# Side-chain changes in a minibinder against PCu(A)C

A methionine, set in a strand amid other methionines and histidines, marks the site considered here on PCu(A)C, a copper chaperone from Pseudomonadota. The binder is a 74-residue miniprotein. All structures and binding effects described here come from computational prediction, not from experiment.

Target sequence: MIRTLVFLSALIASHFSTGSIVSAHDVKHGDITISHPWARASLSAKVKNGVSYMTLRNSGTESDRLIGVSTFVADRAELHAHEMKNNVMKMKHIEAIEIPAGGEVELKPGGLHVMLFGLRTPLQKSRTFPMTLEFESAGEVDLEVVIEAGASRGEGANHKMHKKE

Starting binder: DDMYLIFLQSPFNDPDILEAIRRSLDSVTFDPDTRTYTLRFEFDGKRYTVYLQVLKEDRDRFDYDIRVTVEEVQ

Predicted structure:
Amino acid sequence: MIRTLVFLSALIASHFSTGSIVSAHDVKHGDITISHPWARASLSAKVKNGVSYMTLRNSGTESDRLIGVSTFVADRAELHAHEMKNNVMKMKHIEAIEIPAGGEVELKPGGLHVMLFGLRTPLQKSRTFPMTLEFESAGEVDLEVVIEAGASRGEGANHKMHKKE
Amino acid sequence: DDMYLIFLQSPFNDPDILEAIRRSLDSVTFDPDTRTYTLRFEFDGKRYTVYLQVLKEDRDRFDYDIRVTVEEVQ
């Protein structure tokens, strides 16, 4: 009964099951491809909200709409837009993100994004968390979001040290 | 409110600028008469003052309008 532990190490070397490993790679579901889903690491334990980004591509012949988002790490997740207009930042909740047929939409800092409200625990860099997207036509897509240290990096010290030559 | 999340969504998306802003968050002041937050930070050897004037806030709808003014301190 104790000999089952040795067999696991051989499987890791030969196969990355594409269905099991979605975190750093594109996720395809029907005509929709989700690329680079990531979130900013939380600044501190008292930060109760987070933000996530990704790229959405539609290879189909008809438009689709991202209409819902959910995750266990937060009480609520919403689609939001940010824009700058005449030196005024406008931040608002939106009901959906349209992905045109054959098109691509980027959720990025300063633009469209996923807001995470009521984080149950701080988002820690180098970890992942699950997220479910709901598309009007493609349906539900599960993905893993990579937590990146965008806000917690120092002055970019590694940047500047490389540039001193 | 979480002023840092506002900056994360803003055109201040440079990691070095965001880190300078993060270090300055404890010194942010608010003037209730003008509804203006004032933040000061240093980047690339220059000092900046940022004014964030709240023009509209609807927390229930998450609808915010904020006028941004950036001045380099001489």

At the start, the binder's strand 4 pairs backbone to backbone with target Asn87, Met89 and Met91, while its helix 1 lies across target Arg40, His82, Met89 and Met91. Each trial makes substitutions in the best binder so far, called the reference, and is compared with it.

## Trial 1: Binder position 9

With p.Gln9Glu in helix 1, predicted binding is essentially unchanged. The glutamine hydrogen-bonds to target Tyr53 and His113 and touches target Met91. In a shifted pose, the glutamate keeps the Tyr53 bond and forms a salt bridge with target Arg40, but leaves His113 and Met91. The gains and losses appear to cancel, and Gln9 stays.

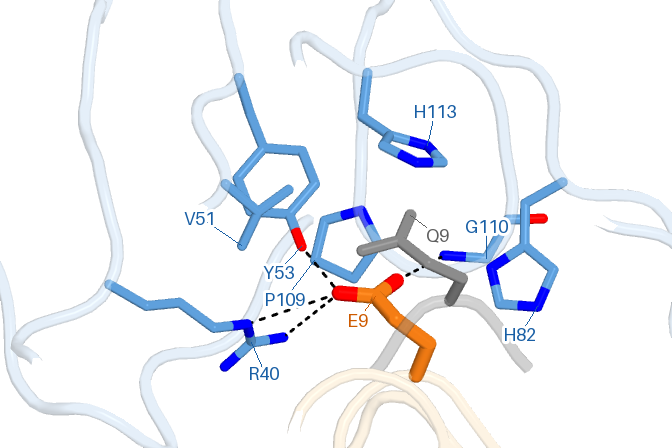
Binder p.Gln9Glu, with the old side chain in gray, the new one in orange, and target residues including Arg40, Tyr53 and His113 in blue. Each close-up shows one of several predicted models, with close polar atoms joined by dashes; the description keeps to bonds found in a majority of the models.

## Trial 2: Binder positions 6 and 55

The variant combining p.Ile6Gln in helix 1 and p.Leu55Gly in strand 3 ranks far lower. In the reference, Ile6 rests against target Met91 and Leu55 against target Val88; the variant cannot be placed reliably on the target. Glutamine makes a greasy contact polar, while glycine removes a side chain and may destabilize its strand. Either could be responsible, and neither is kept.

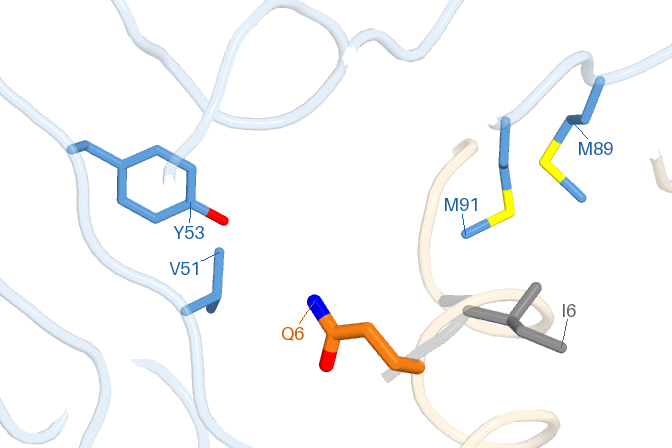
Binder p.Ile6Gln, with the variant overlaid on the earlier pose, near target Met89 and Met91.

## Trial 3: Binder position 63

The strand 4 variant p.Asp63Leu is predicted to bind more tightly. Aspartate only grazes target Met91 and Lys92, whereas leucine settles against Lys92, probably because it offers more hydrocarbon surface to the lysine's long stem. The binder also repositions: its Phe7 gains target Met91 and its Ile6 gains target Asn49, while its Tyr4 leaves target Leu43. The benefit may therefore extend beyond one contact. This variant becomes the reference.

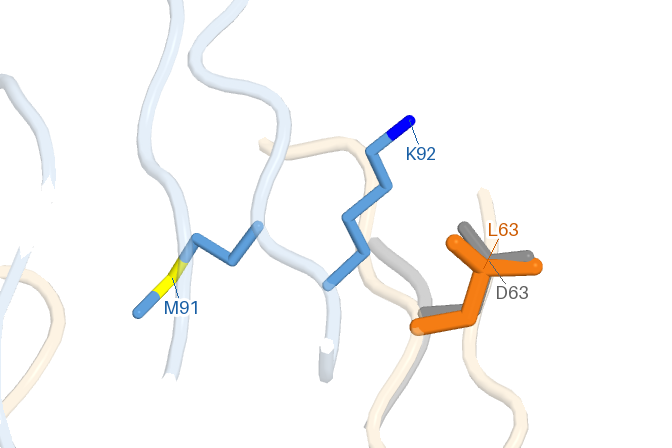
Binder p.Asp63Leu beside target Met91 and Lys92.

## Trial 4: Binder position 10

Predicted binding is reduced by p.Ser10Glu in helix 1. The small serine touches target His82 and hydrogen-bonds to it. The glutamate merely brushes target Met84, Met89 and Gly110, and the binder moves, losing the contact between its Ile6 and target Asn49. In this pose, a charged group seems to replace a hydrogen bond without finding a partner. Ser10 is retained.

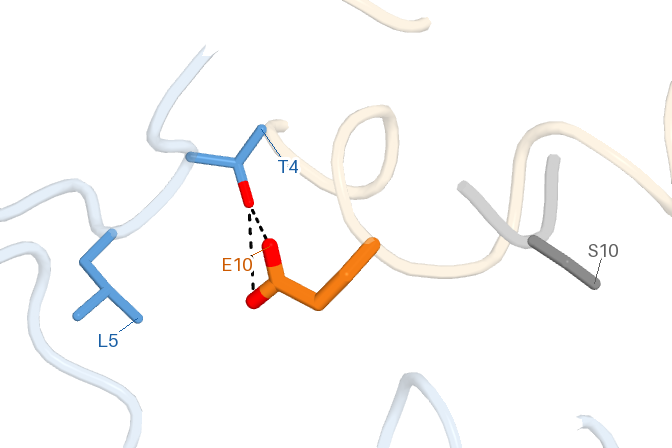
Binder p.Ser10Glu, with the old binder overlaid on the new pose and target Thr4 and Leu5 drawn.

## Trial 5: Binder position 67

The strand 4 substitution p.Arg67Gln scores below the reference. Both side chains make only glancing contact with target Asn87 and Val88, and the sole gain is elsewhere, between binder Ile17 and target Asn158. The contacts do not explain the decline. Arg67 stays.

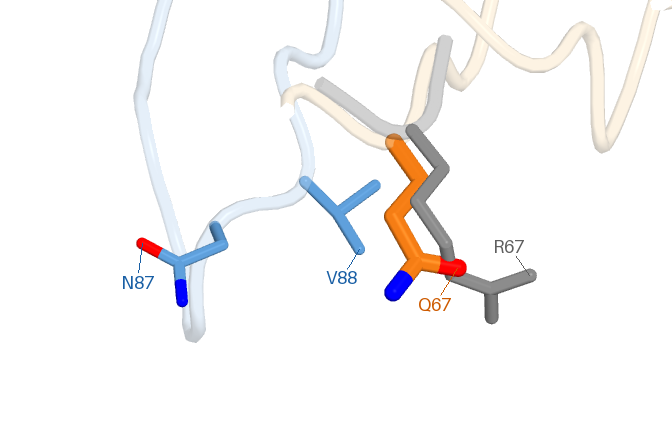
Binder p.Arg67Gln near target Asn87 and Val88.

## Trial 6: Binder position 11

With p.Pro11Tyr in helix 1, predicted binding is improved. Proline touches target Met89, whereas tyrosine reaches target Met84, Ala157 and Lys160. An aromatic ring suits the flexible side chains of methionine and lysine, and removing proline may also favor the helix. Binder Ser10 and Val68 now contact Met89, although Ser10 loses its bond to target His82. Tyr11 is carried forward.

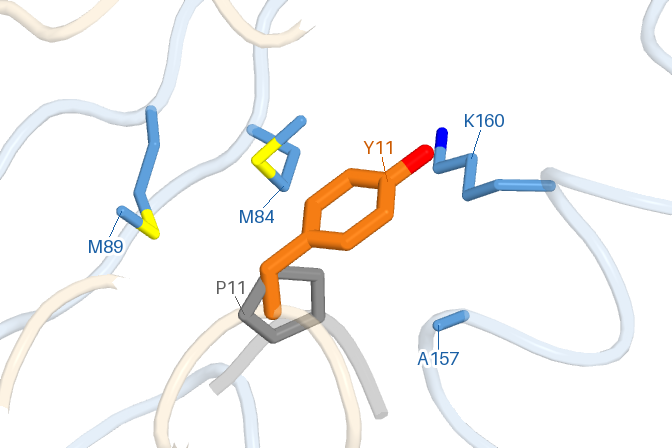
Binder p.Pro11Tyr among target Met84, Met89, Ala157 and Lys160.

## Trial 7: Binder positions 22 and 24

Together, p.Arg22Gln and p.Ser24Asn in helix 2 leave predicted binding about where it was. Glutamine preserves the arginine's contacts with target Leu43 and Ser44 and adds a hydrogen bond to the Leu43 backbone. Position 24 has no lasting target contact with either residue. The extra bond brings no evident net benefit, and neither substitution is adopted.

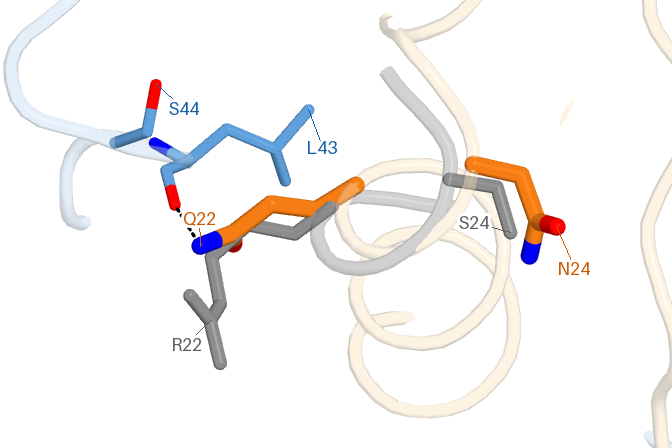
Binder p.Arg22Gln and p.Ser24Asn, with target Leu43 and Ser44.

## Trial 8: Binder position 7

The helix 1 variant p.Phe7Met ranks level with the reference. Phenylalanine touches target Met89 and Met91, while methionine keeps only Met89. A flexible nonpolar chain apparently serves about as well as a ring on this patch. Phe7 remains.

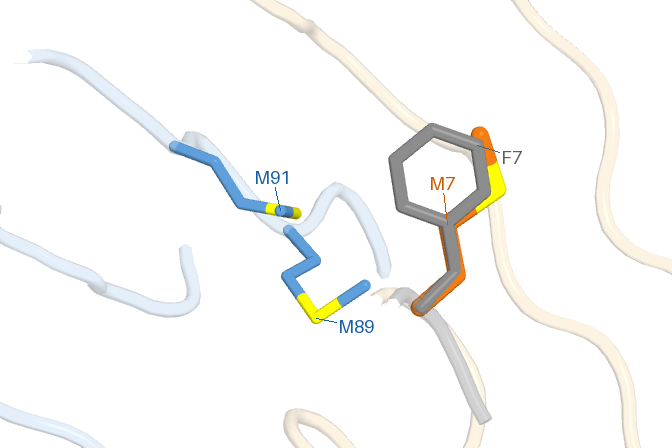
Binder p.Phe7Met beside target Met89 and Met91.

## Trial 9: Binder position 10

Tried again, now beside Tyr11, p.Ser10Glu leaves predicted binding essentially unchanged. The serine here touches target Met89. Glutamate keeps that contact, forms a salt bridge with target Arg40, and hydrogen-bonds to target Tyr53, His82 and the Gly110 backbone. Meanwhile, binder Ile66 and Val68 lose their packing with Met89.

Finding polar partners may explain why glutamate fares better than in trial 4, though the lost packing and the cost of shedding water could absorb any gain. The same substitution can thus behave differently when a neighbor changes. Ser10 stays.

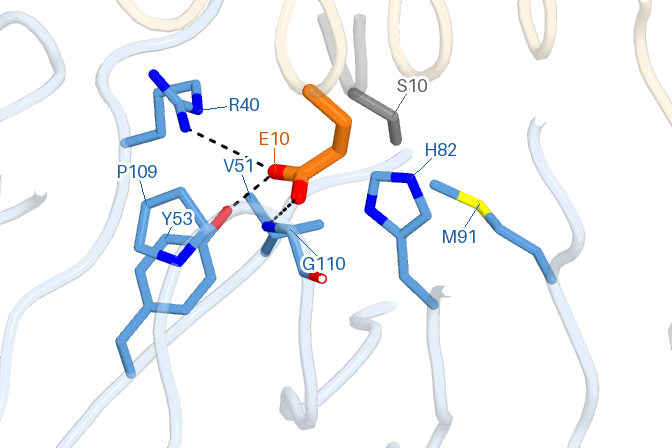
Binder p.Ser10Glu among target Arg40, Tyr53, His82 and Gly110.

## Trial 10: Binder positions 63 and 69

The strand 4 pair p.Leu63Glu and p.Thr69Ile scores above the reference. Like leucine, glutamate lies against target Lys92, but it also touches target His93 and hydrogen-bonds to its backbone, while binder Phe62 loses its own backbone bond there. Position 69 only skims target Asn87, before and after. Farther away, binder Asp2 gains hydrogen bonds to target Asn49.

Longer than the original aspartate, glutamate plausibly combines packing with polar reach. Isoleucine, however, may help the strand itself, so the credit cannot be divided. Both substitutions enter the reference.

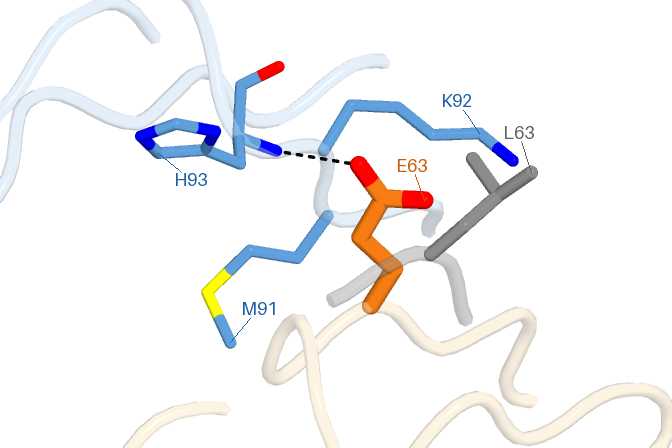
Binder p.Leu63Glu beside target Met91, Lys92 and His93.

## Trial 11: Binder position 9

Predicted binding holds steady with p.Gln9Met in helix 1. In the current pose, glutamine lies against target Arg40 and Leu43. Methionine does the same and adds a hydrogen bond from its backbone to Arg40, while binder Asp14 loses its salt bridge to target Arg153. Glutamine, glutamate and methionine have similar lengths, which may matter more here than polarity. Gln9 is kept.

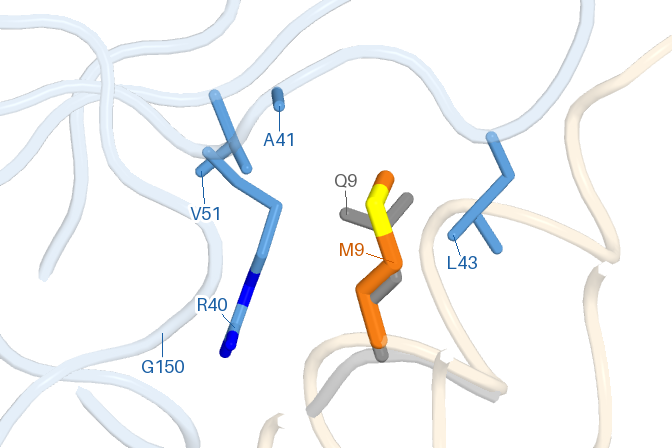
Binder p.Gln9Met near target Arg40 and Leu43.

## Trial 12: Binder position 13

In the loop after helix 1, p.Asn13Asp produces no clear change in rank. The asparagine's hydrogen bond to target Arg40 becomes a salt bridge, and contact with target Pro109 persists. Elsewhere, binder Asp14 parts from target Arg153 and binder Phe43 from target Met161. Arg40 seems to accept a neutral or an acidic partner, and Asn13 stays.

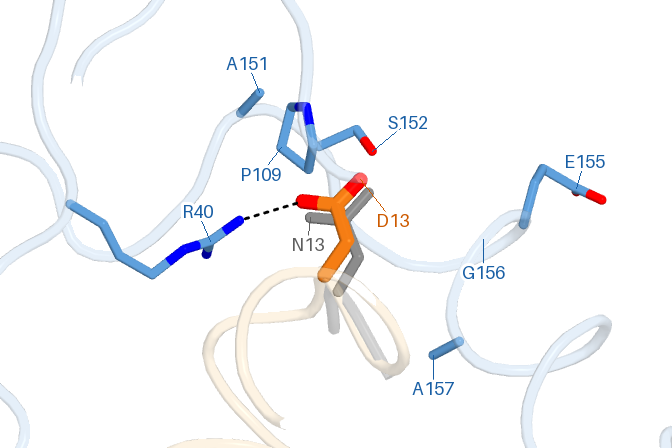
Binder p.Asn13Asp with target Arg40 and Pro109.

## Trial 13: Binder position 62

The strand 4 variant p.Phe62Ile is predicted to bind more weakly. Phenylalanine spans target Met91, Met115 and Phe117. Isoleucine keeps Phe117, touches target His80 and bonds through its backbone to target His93, but loses both methionines. Binder Glu63 also loses its bond to His93. The shorter, branched side chain probably cannot cover this broad nonpolar patch, and Phe62 is retained.

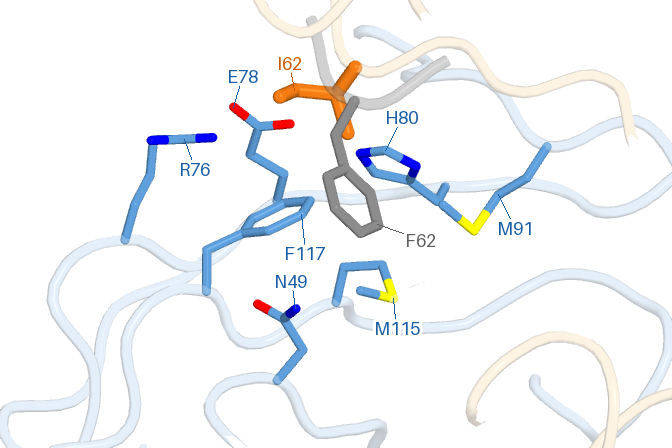
Binder p.Phe62Ile among target His80, Met91, Met115 and Phe117.

## Trial 14: Binder positions 62 and 65

Combining p.Phe62Val and p.Asp65Glu in strand 4 gives a design that ranks lower. Valine touches target His80 and His93, bonding to the latter's backbone, but gives up target Met91, Met115 and Phe117. At position 65, glutamate keeps contact with target Lys90 but loses the aspartate's salt bridge to target Lys92. The result agrees with the need for a large residue at 62 suggested by trial 13, though either substitution could contribute. Neither is kept.

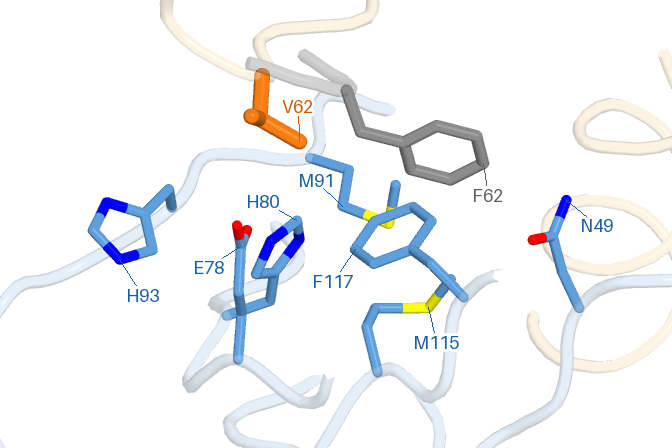
Binder p.Phe62Val among target His80, Met91, His93, Met115 and Phe117.

## Trial 15: Binder position 14

The loop substitution p.Asp14Asn scores about the same as the reference. Removing the charge breaks the salt bridge to target Arg153, and asparagine finds no stable partner. This bridge also disappears without a net penalty in trials 11 and 12, suggesting that it contributes little. Asp14 remains.

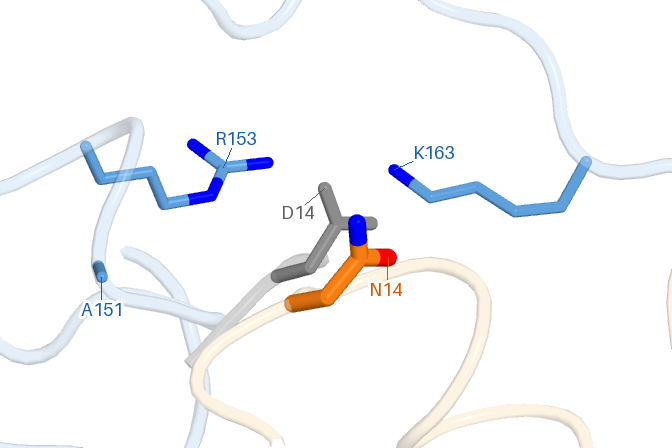
Binder p.Asp14Asn near target Ala151, Arg153 and Lys163.

## Trial 16: Binder positions 13 and 64

With p.Asn13Leu in the loop and p.Tyr64Ile in strand 4, predicted binding is greatly reduced. Leucine keeps target Pro109 and reaches target Glu155 and Gly156, but cannot supply the asparagine's hydrogen bond to target Arg40. Isoleucine preserves the backbone pairing with target Met91 and adds packing there, while binder Ser10 loses packing with target His82. Depriving Arg40 of a partner may be costly, as may removing a large ring from the binder's sheet. The trial cannot separate these effects, and both substitutions are dropped.

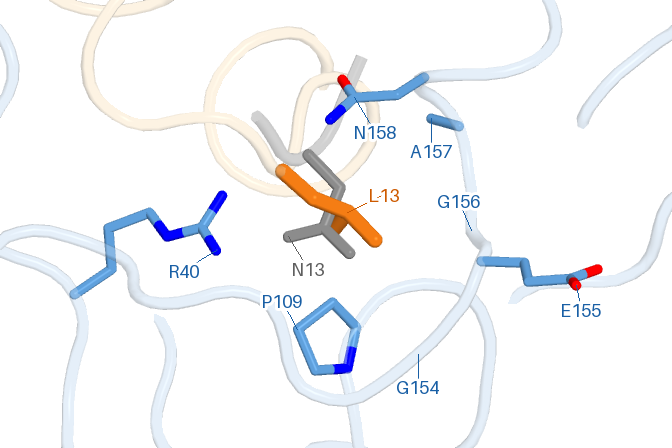
Binder p.Asn13Leu near target Arg40, Pro109, Glu155 and Gly156.

## The resulting design

The best design is the variant from trial 10, which differs from the start by p.Pro11Tyr, p.Asp63Glu (by way of leucine) and p.Thr69Ile. It ranks far above the starting binder, and its interface is predicted with confidence.

Final binder: DDMYLIFLQSYFNDPDILEAIRRSLDSVTFDPDTRTYTLRFEFDGKRYTVYLQVLKEDRDRFEYDIRVIVEEVQ

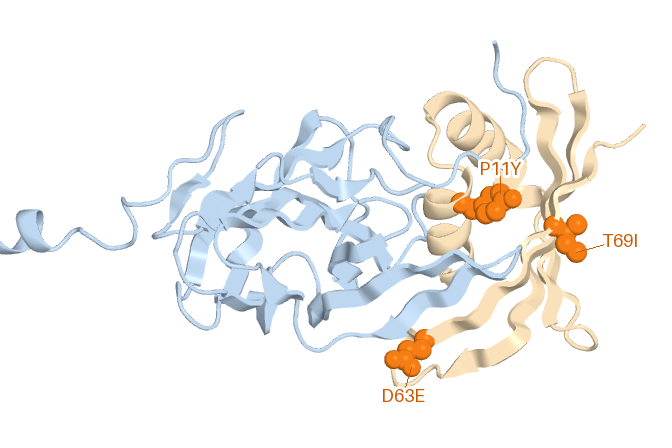
The whole final complex, with the target in pale blue, the binder in pale orange, and side chains that differ from the start as orange spheres.

## What the target asks of a binder

The predictions favor a strand that pairs, through binder positions 64, 66 and 68, with target Met91, Met89 and Asn87, together with nonpolar cover for the target's methionines. Binder Phe62 spans target Met91, Met115 and Phe117, and Tyr11 covers target Met84 and Met89, so large aromatic residues are preferred at both positions. Ile6 and either phenylalanine or methionine at 7 complete the patch.

Around it, the favored binder has a side chain at 63 that reaches along target Lys92, with glutamate in the best design. It also has aspartate at 65 facing that lysine, asparagine or aspartate at 13 facing target Arg40, and arginine at 67, for reasons that remain unclear. Serine suffices at 10, and positions 9 and 14 tolerate the changes tried.

The predictions argue against shrinking Phe62 to a branched aliphatic residue. They also discourage giving up Ile6 with Leu55, or Asn13 with Tyr64, although those were tested only as pairs. An added salt bridge is not enough by itself: those introduced to target Arg40 bring no net gain in predicted binding.